# A nanobody against a wheat Clp ATPase C-terminal domain protein

The binder covers a surface of β-strands and adjoining loops on a Clp ATPase C-terminal domain-containing protein from Triticum. Hydrophobic side chains there lie among small polar and charged ones. The binder is a 114-residue nanobody, numbered sequentially rather than by an antibody scheme.

Target: MLTNGKGRTIDFKNAIIIMTSNLGSKYLTTIMTGEKPLEVARNLVMEKVQKFFKPELLNMISEIVIFESLSYEQMKEVAKLQIKNVVARVANKGISMSTTDALLDVIMSESHNPMYGARPIRRWVERNVITMLSEMLVKGEAGEGSTIFIDATHDKKGLKYEVVKMPVLDFSSA

Starting nanobody: QVQLVESGGGLVQAEGSLRLSCLVSGDTFSTALLGWYRQAPGKQREFVARITPDGRTNYADSVRGRFTISKDNSKKTLYLQMGSLQPEDTAVYYCRLYRFDKYWGQGTQVTVSS

This is the structural model for those sequences.
Amino acid sequence: MLTNGKGRTIDFKNAIIIMTSNLGSKYLTTIMTGEKPLEVARNLVMEKVQKFFKPELLNMISEIVIFESLSYEQMKEVAKLQIKNVVARVANKGISMSTTDALLDVIMSESHNPMYGARPIRRWVERNVITMLSEMLVKGEAGEGSTIFIDATHDKKGLKYEVVKMPVLDFSSA
Amino acid sequence: QVQLVESGGGLVQAEGSLRLSCLVSGDTFSTALLGWYRQAPGKQREFVARITPDGRTNYADSVRGRFTISKDNSKKTLYLQMGSLQPEDTAVYYCRLYRFDKYWGQGTQVTVSS
């Protein structure tokens, strides 16, 4: 019988217990780089698991599940989702935001690290896109009726952006 | 290189209708701010309508309720449906694309006779 942090006794007869760990994750990233076959990487992870845990605990575990790292292409889909969420959020404020596939490439080149999963991508988007948008809103540079364009710079190492407020008085003078 | 080609202009009687089209070459159509402008003889070019990349629209007061802007991303074509036309709508109508750079079409003449 184990007691949770709230002082309750839990009867293991009717429970599924799930433990999670990053143990051996270094070996799984070699699959993404093509350095090792999947089966070799899984065996290395299992070897590390057997060294880390006592035999008594291993005998009590019903199943060990090894989760593979996300591929580069899967990570790019995470970046796409992060940008899609940002677009939806500003749309709720009446702001149209237009992005390009080149933006995704900048995100991947500047933040992708297979050792740390999706976290560097989310952090990069927060620091470089969300913070910029928040500053625009606070300063009044963008608001309801605005259109924001974000694209890669021509050297593909950074971002460029432009805000068009609505109504834009200089449309007639162009 | 972006090119804009207007079509659908012509001569129409008052209270009639026309539909203008603007075919856009290049791959920026779906991500651009698109619009229609017009220039009557002896007057400055004026805003008519615009549509954002996500489809939100704005109109000049003089055309609100009579004109409808729309687009078809698959055909890379911008439209202006003009209804209840009046002689003061007579002008050369221009298509405009804006995405960091500004591009204009050559214009199409619309003439409304009384």

Structures are computed, and changes in binding reflect how a prediction model rates each variant's interface, with nothing measured. Each mutant is made from, and compared with, the running best.

## CDR3 and the strand surface

F100I scores far below the starting design. The binder's Phe100, in CDR3, lies against the target's Phe149, Asp151, Lys160, Tyr161 and Glu162, whereas the isoleucine mutant cannot be placed reliably. A short, branched side chain probably cannot cover the same area as the flat ring.

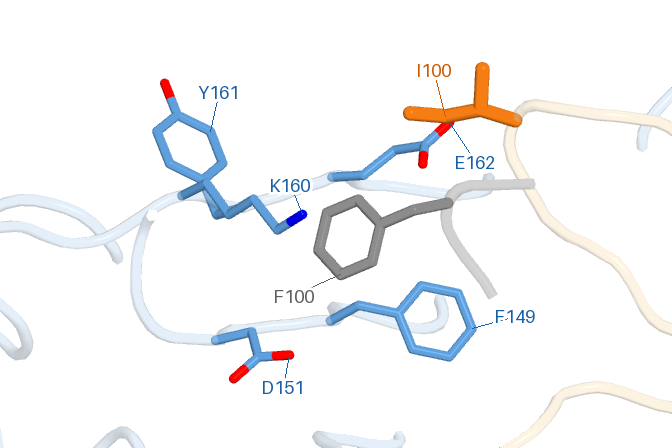
F100I overlaid on the earlier pose, with the old side chain gray, the new one orange and target residues, including Phe149 and Tyr161, blue. The close-ups each come from a single predicted structure, whose polar contacts are dashed; the text goes by what most predictions agree on, which may be fewer bonds.

R96D leaves predicted affinity about level and is not kept. Neither arginine nor aspartate at this CDR3 position makes a lasting contact with the target, which may be why reversing the charge matters so little.

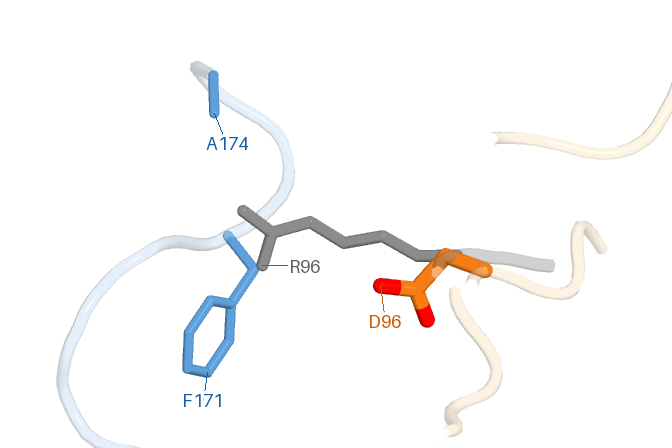
R96D, with the target's Phe171 and Ala174.

With F100S, predicted affinity falls steeply. Serine offers almost none of the nonpolar surface that the ring sets against the target's Phe149 and Tyr161, and no dependable binding arrangement emerges.

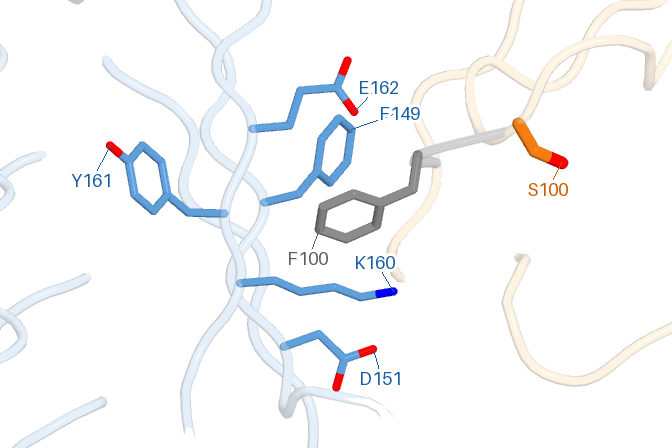
F100S overlaid on the earlier pose, with the target's Phe149, Lys160 and Tyr161.

## CDR2 and the neighbouring loops

N58Y scores above the starting design and becomes the running best. In CDR2, Asn58 only grazes the target's Met166, while tyrosine rests against both Met166 and Gly145. The binder shifts, and its Arg56 loses a hydrogen bond to the backbone of the target's Gly94. Broader coverage of the loops plausibly outweighs that loss.

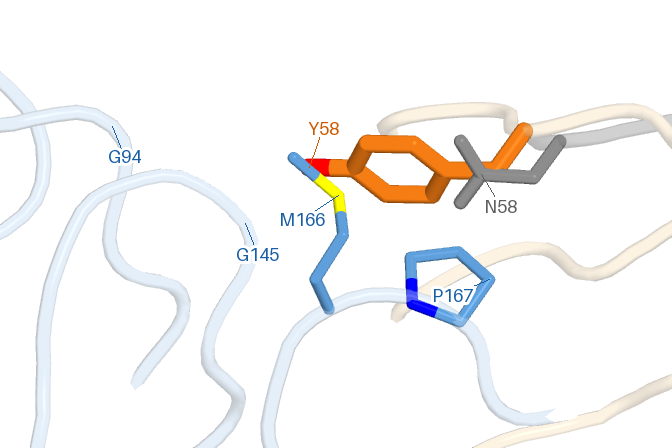
N58Y, with the target's Gly145, Met166 and Pro167.

Predicted affinity falls with Y58I. Isoleucine keeps the contact with the target's Met166 but loses Gly145, and the return of the bond from binder Arg56 to Gly94 does not compensate. The ring's reach appears to matter more than hydrophobicity alone, and Tyr58 stays.

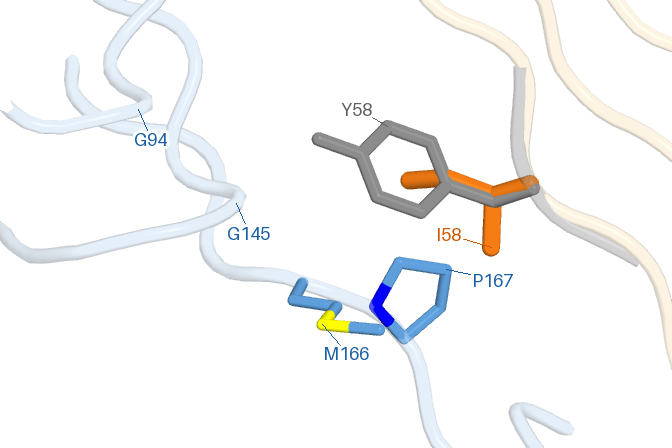
Y58I, with the target's Gly94, Gly145 and Met166.

D54R scores far below the running best. Asp54 in CDR2 sits against the target's Ser96 and hydrogen-bonds to it, but the arginine mutant has no trustworthy pose. A long, positive side chain is probably a poor substitute for a compact acceptor of the serine's hydrogen bond.

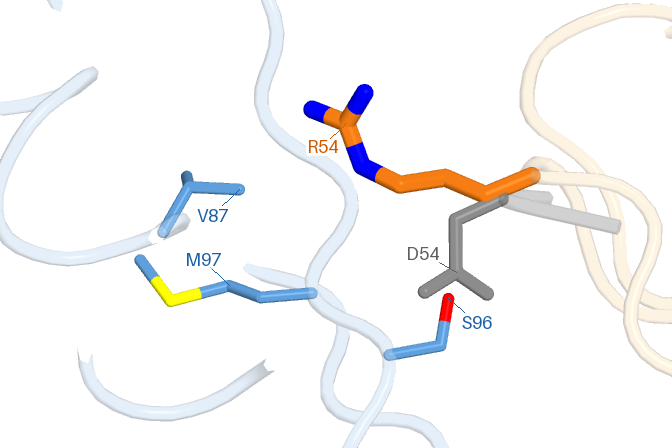
D54R, with the target's Val87, Ser96 and Met97.

## CDR1 and CDR3 around the target's Phe149

A32T lowers predicted affinity and is dropped. Alanine and threonine at this CDR1 position both merely brush the target's Phe149. Elsewhere, binder Tyr98 loses contact with Phe149, while Phe100 gains a backbone hydrogen bond to the target's Glu162. The added bulk may nudge CDR3, though the contacts do not settle the cause.

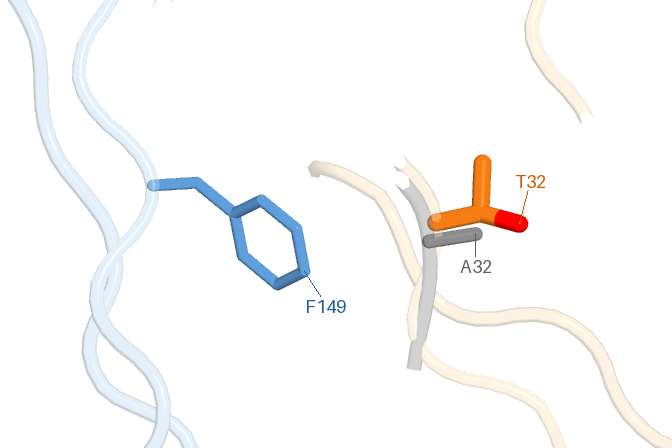
A32T, with the target's Phe149.

F100M scores below the running best, though without the collapse seen with isoleucine or serine. Methionine retains the target's Phe149, Asp151, Lys160 and Tyr161, adds Ile150 and loses Glu162. Its long, flexible chain seems to fill the site partly without matching an aromatic face.

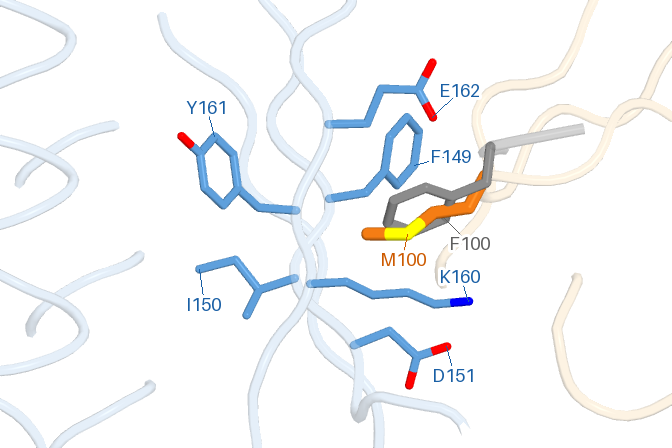
F100M, with the target's Phe149, Ile150, Tyr161 and Glu162.

For T31Y+Y98H, predicted affinity rises, and both mutations are carried forward. Tyr31 in CDR1 preserves threonine's backbone hydrogen bond to the target's Ser98, a bond that needs no particular side chain. His98 in CDR3 keeps tyrosine's hydrogen bond to Glu162 and its contact with Val164, but gives up Phe149. Binder Phe100 also gains the backbone bond to Glu162. The smaller ring may let CDR3 settle closer, but neither mutation can be credited alone.

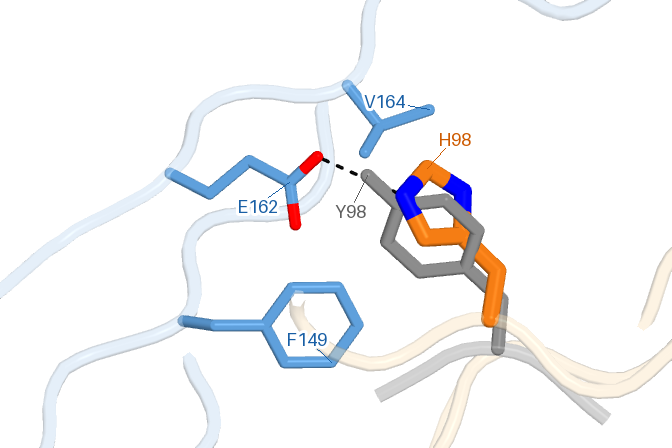
Y98H from the double mutant, with the target's Phe149, Glu162 and Val164.

L33R+F100L scores far below the new running best. Leu33 in CDR1 touches the target's Phe149 and Val164, and the double mutant cannot be docked with confidence. Arginine would bring a charge to that hydrophobic patch, while leucine removes the ring at position 100. Either could be responsible.

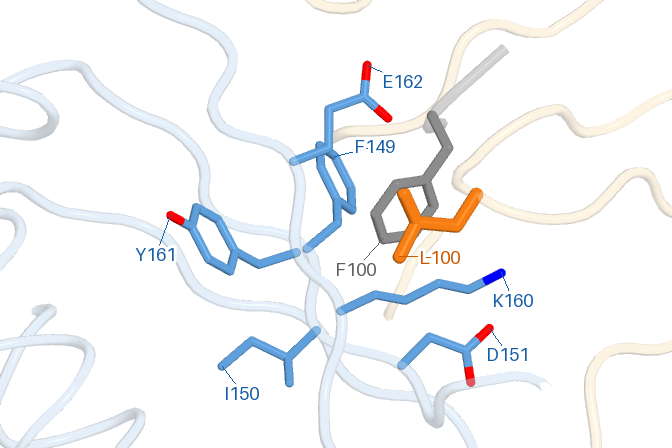
F100L from the double mutant, with the target's Phe149, Tyr161 and Glu162.

F100Q sends predicted affinity sharply down and leaves the binder's placement uncertain. Glutamine is about as long as methionine but ends in a polar amide. The contrast suggests that this site needs nonpolar surface as well as reach, despite the target's nearby Asp151, Lys160 and Glu162.

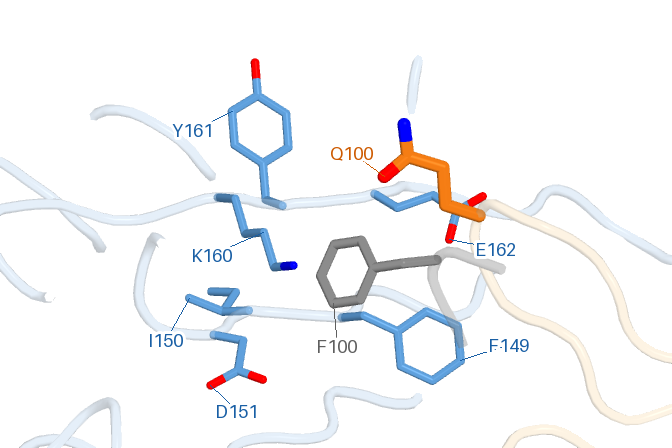
F100Q overlaid on the earlier pose, with the target's Asp151, Lys160 and Glu162.

## Contacts at the target's Ser96, Asp151 and Val164

D54G+F100S also scores far below the running best and yields no reliable complex. Glycine removes the side chain that bonds to the target's Ser96, and serine removes the ring beside Phe149. F100S alone already caused a large fall, so the separate cost of D54G is unknown.

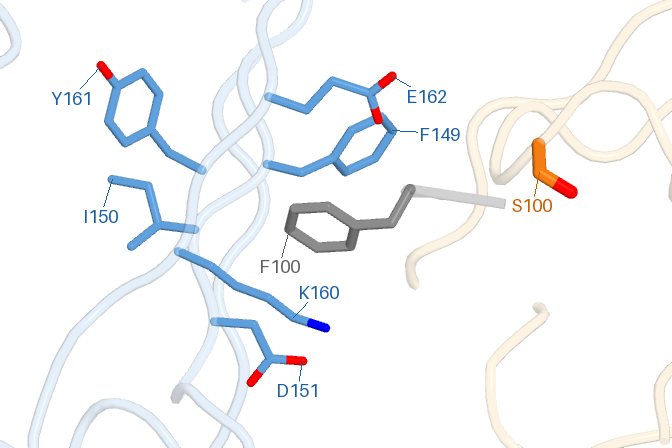
F100S from the double mutant, overlaid on the earlier pose, with the target's Phe149 and Tyr161.

Predicted affinity rises with R99Y, which joins the running best. Arg99 in CDR3 touches the target's Phe149 and forms a salt bridge with Asp151. Tyrosine lies against both and hydrogen-bonds to Asp151. Binder His98 gains contact with Phe149 and stops packing against Glu162, though its hydrogen bond remains. A rigid ring may fit here better than a flexible charge, since exposed salt bridges often contribute little.

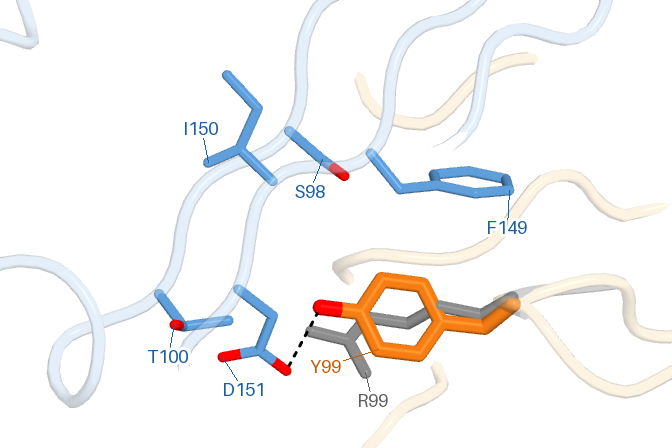
R99Y, with the target's Thr100, Phe149 and Asp151.

L33P+H98Y scores far below the running best, with no credible pose. Both original side chains contact the target's Phe149 and Val164, and His98 also bonds to Glu162. Earlier designs accommodated Tyr98, so proline is the likelier cause, as it shortens the side chain and constrains the backbone. The pair does not isolate its effect.

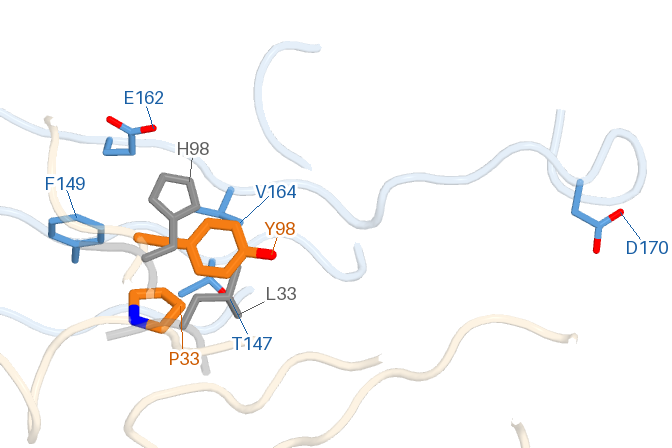
L33P+H98Y, with the target's Phe149, Glu162 and Val164.

Y99F scores about level with the running best, so tyrosine stays. Phenylalanine loses both the contact and the hydrogen bond with the target's Asp151, keeps Phe149 and picks up Thr100. This suggests that the ring, more than the hydroxyl, accounts for the advantage over arginine.

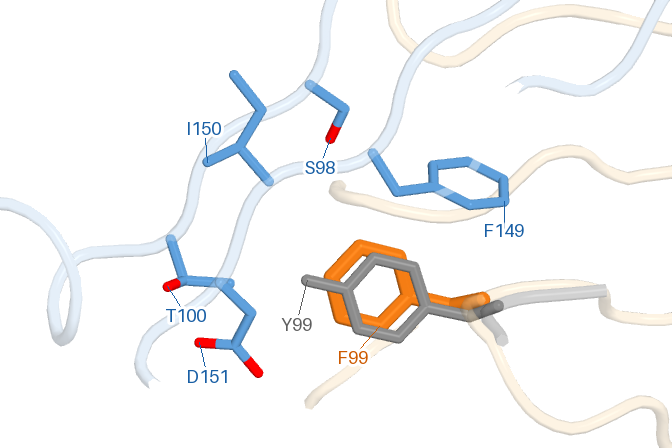
Y99F, with the target's Thr100, Phe149 and Asp151.

## The interface as a whole

The best design carries T31Y+N58Y+Y98H+R99Y. It scores far above the start, and its interface is predicted with confidence. In this model, binder Tyr31 also touches the target's Thr100, and Arg56 bonds to the backbone of Ala91. Tyr58 is not among the final contacts, so its earlier role remains tentative.

Final nanobody: QVQLVESGGGLVQAEGSLRLSCLVSGDTFSYALLGWYRQAPGKQREFVARITPDGRTYYADSVRGRFTISKDNSKKTLYLQMGSLQPEDTAVYYCRLHYFDKYWGQGTQVTVSS

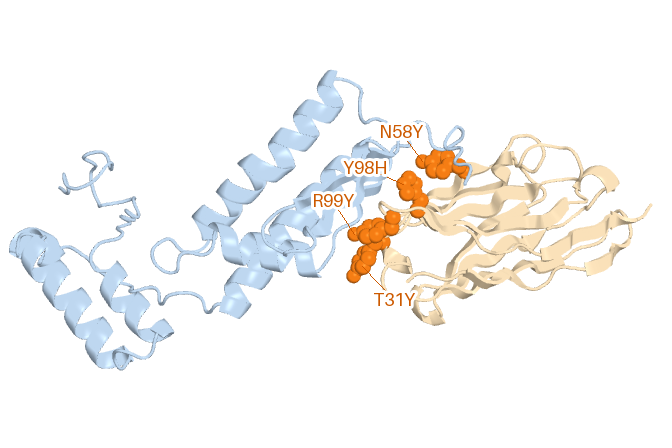
The final complex, with the target pale blue, the binder pale orange and side chains that differ from the start as orange spheres.

The predictions favor covering the target's Phe149 with binder positions 33, 98, 99 and 100. Position 100 wants phenylalanine: methionine is predicted to bind more weakly, and isoleucine, serine and glutamine far more weakly. Position 99 prefers an aromatic ring to arginine, with a bond to Asp151 apparently optional. At 98, histidine supplies a hydrogen bond to Glu162 and covers Val164, though its benefit is seen only together with Tyr31.

Around this core, the predictions favor a compact acceptor such as Asp54 facing the target's Ser96, tyrosine over asparagine or isoleucine at 58, and alanine over threonine at 32. Hydrophobic Leu33 is the cautious choice, since arginine and proline appear there only in double mutants that score very poorly. The clearest changes to avoid are arginine at 54 and loss of the ring at 100.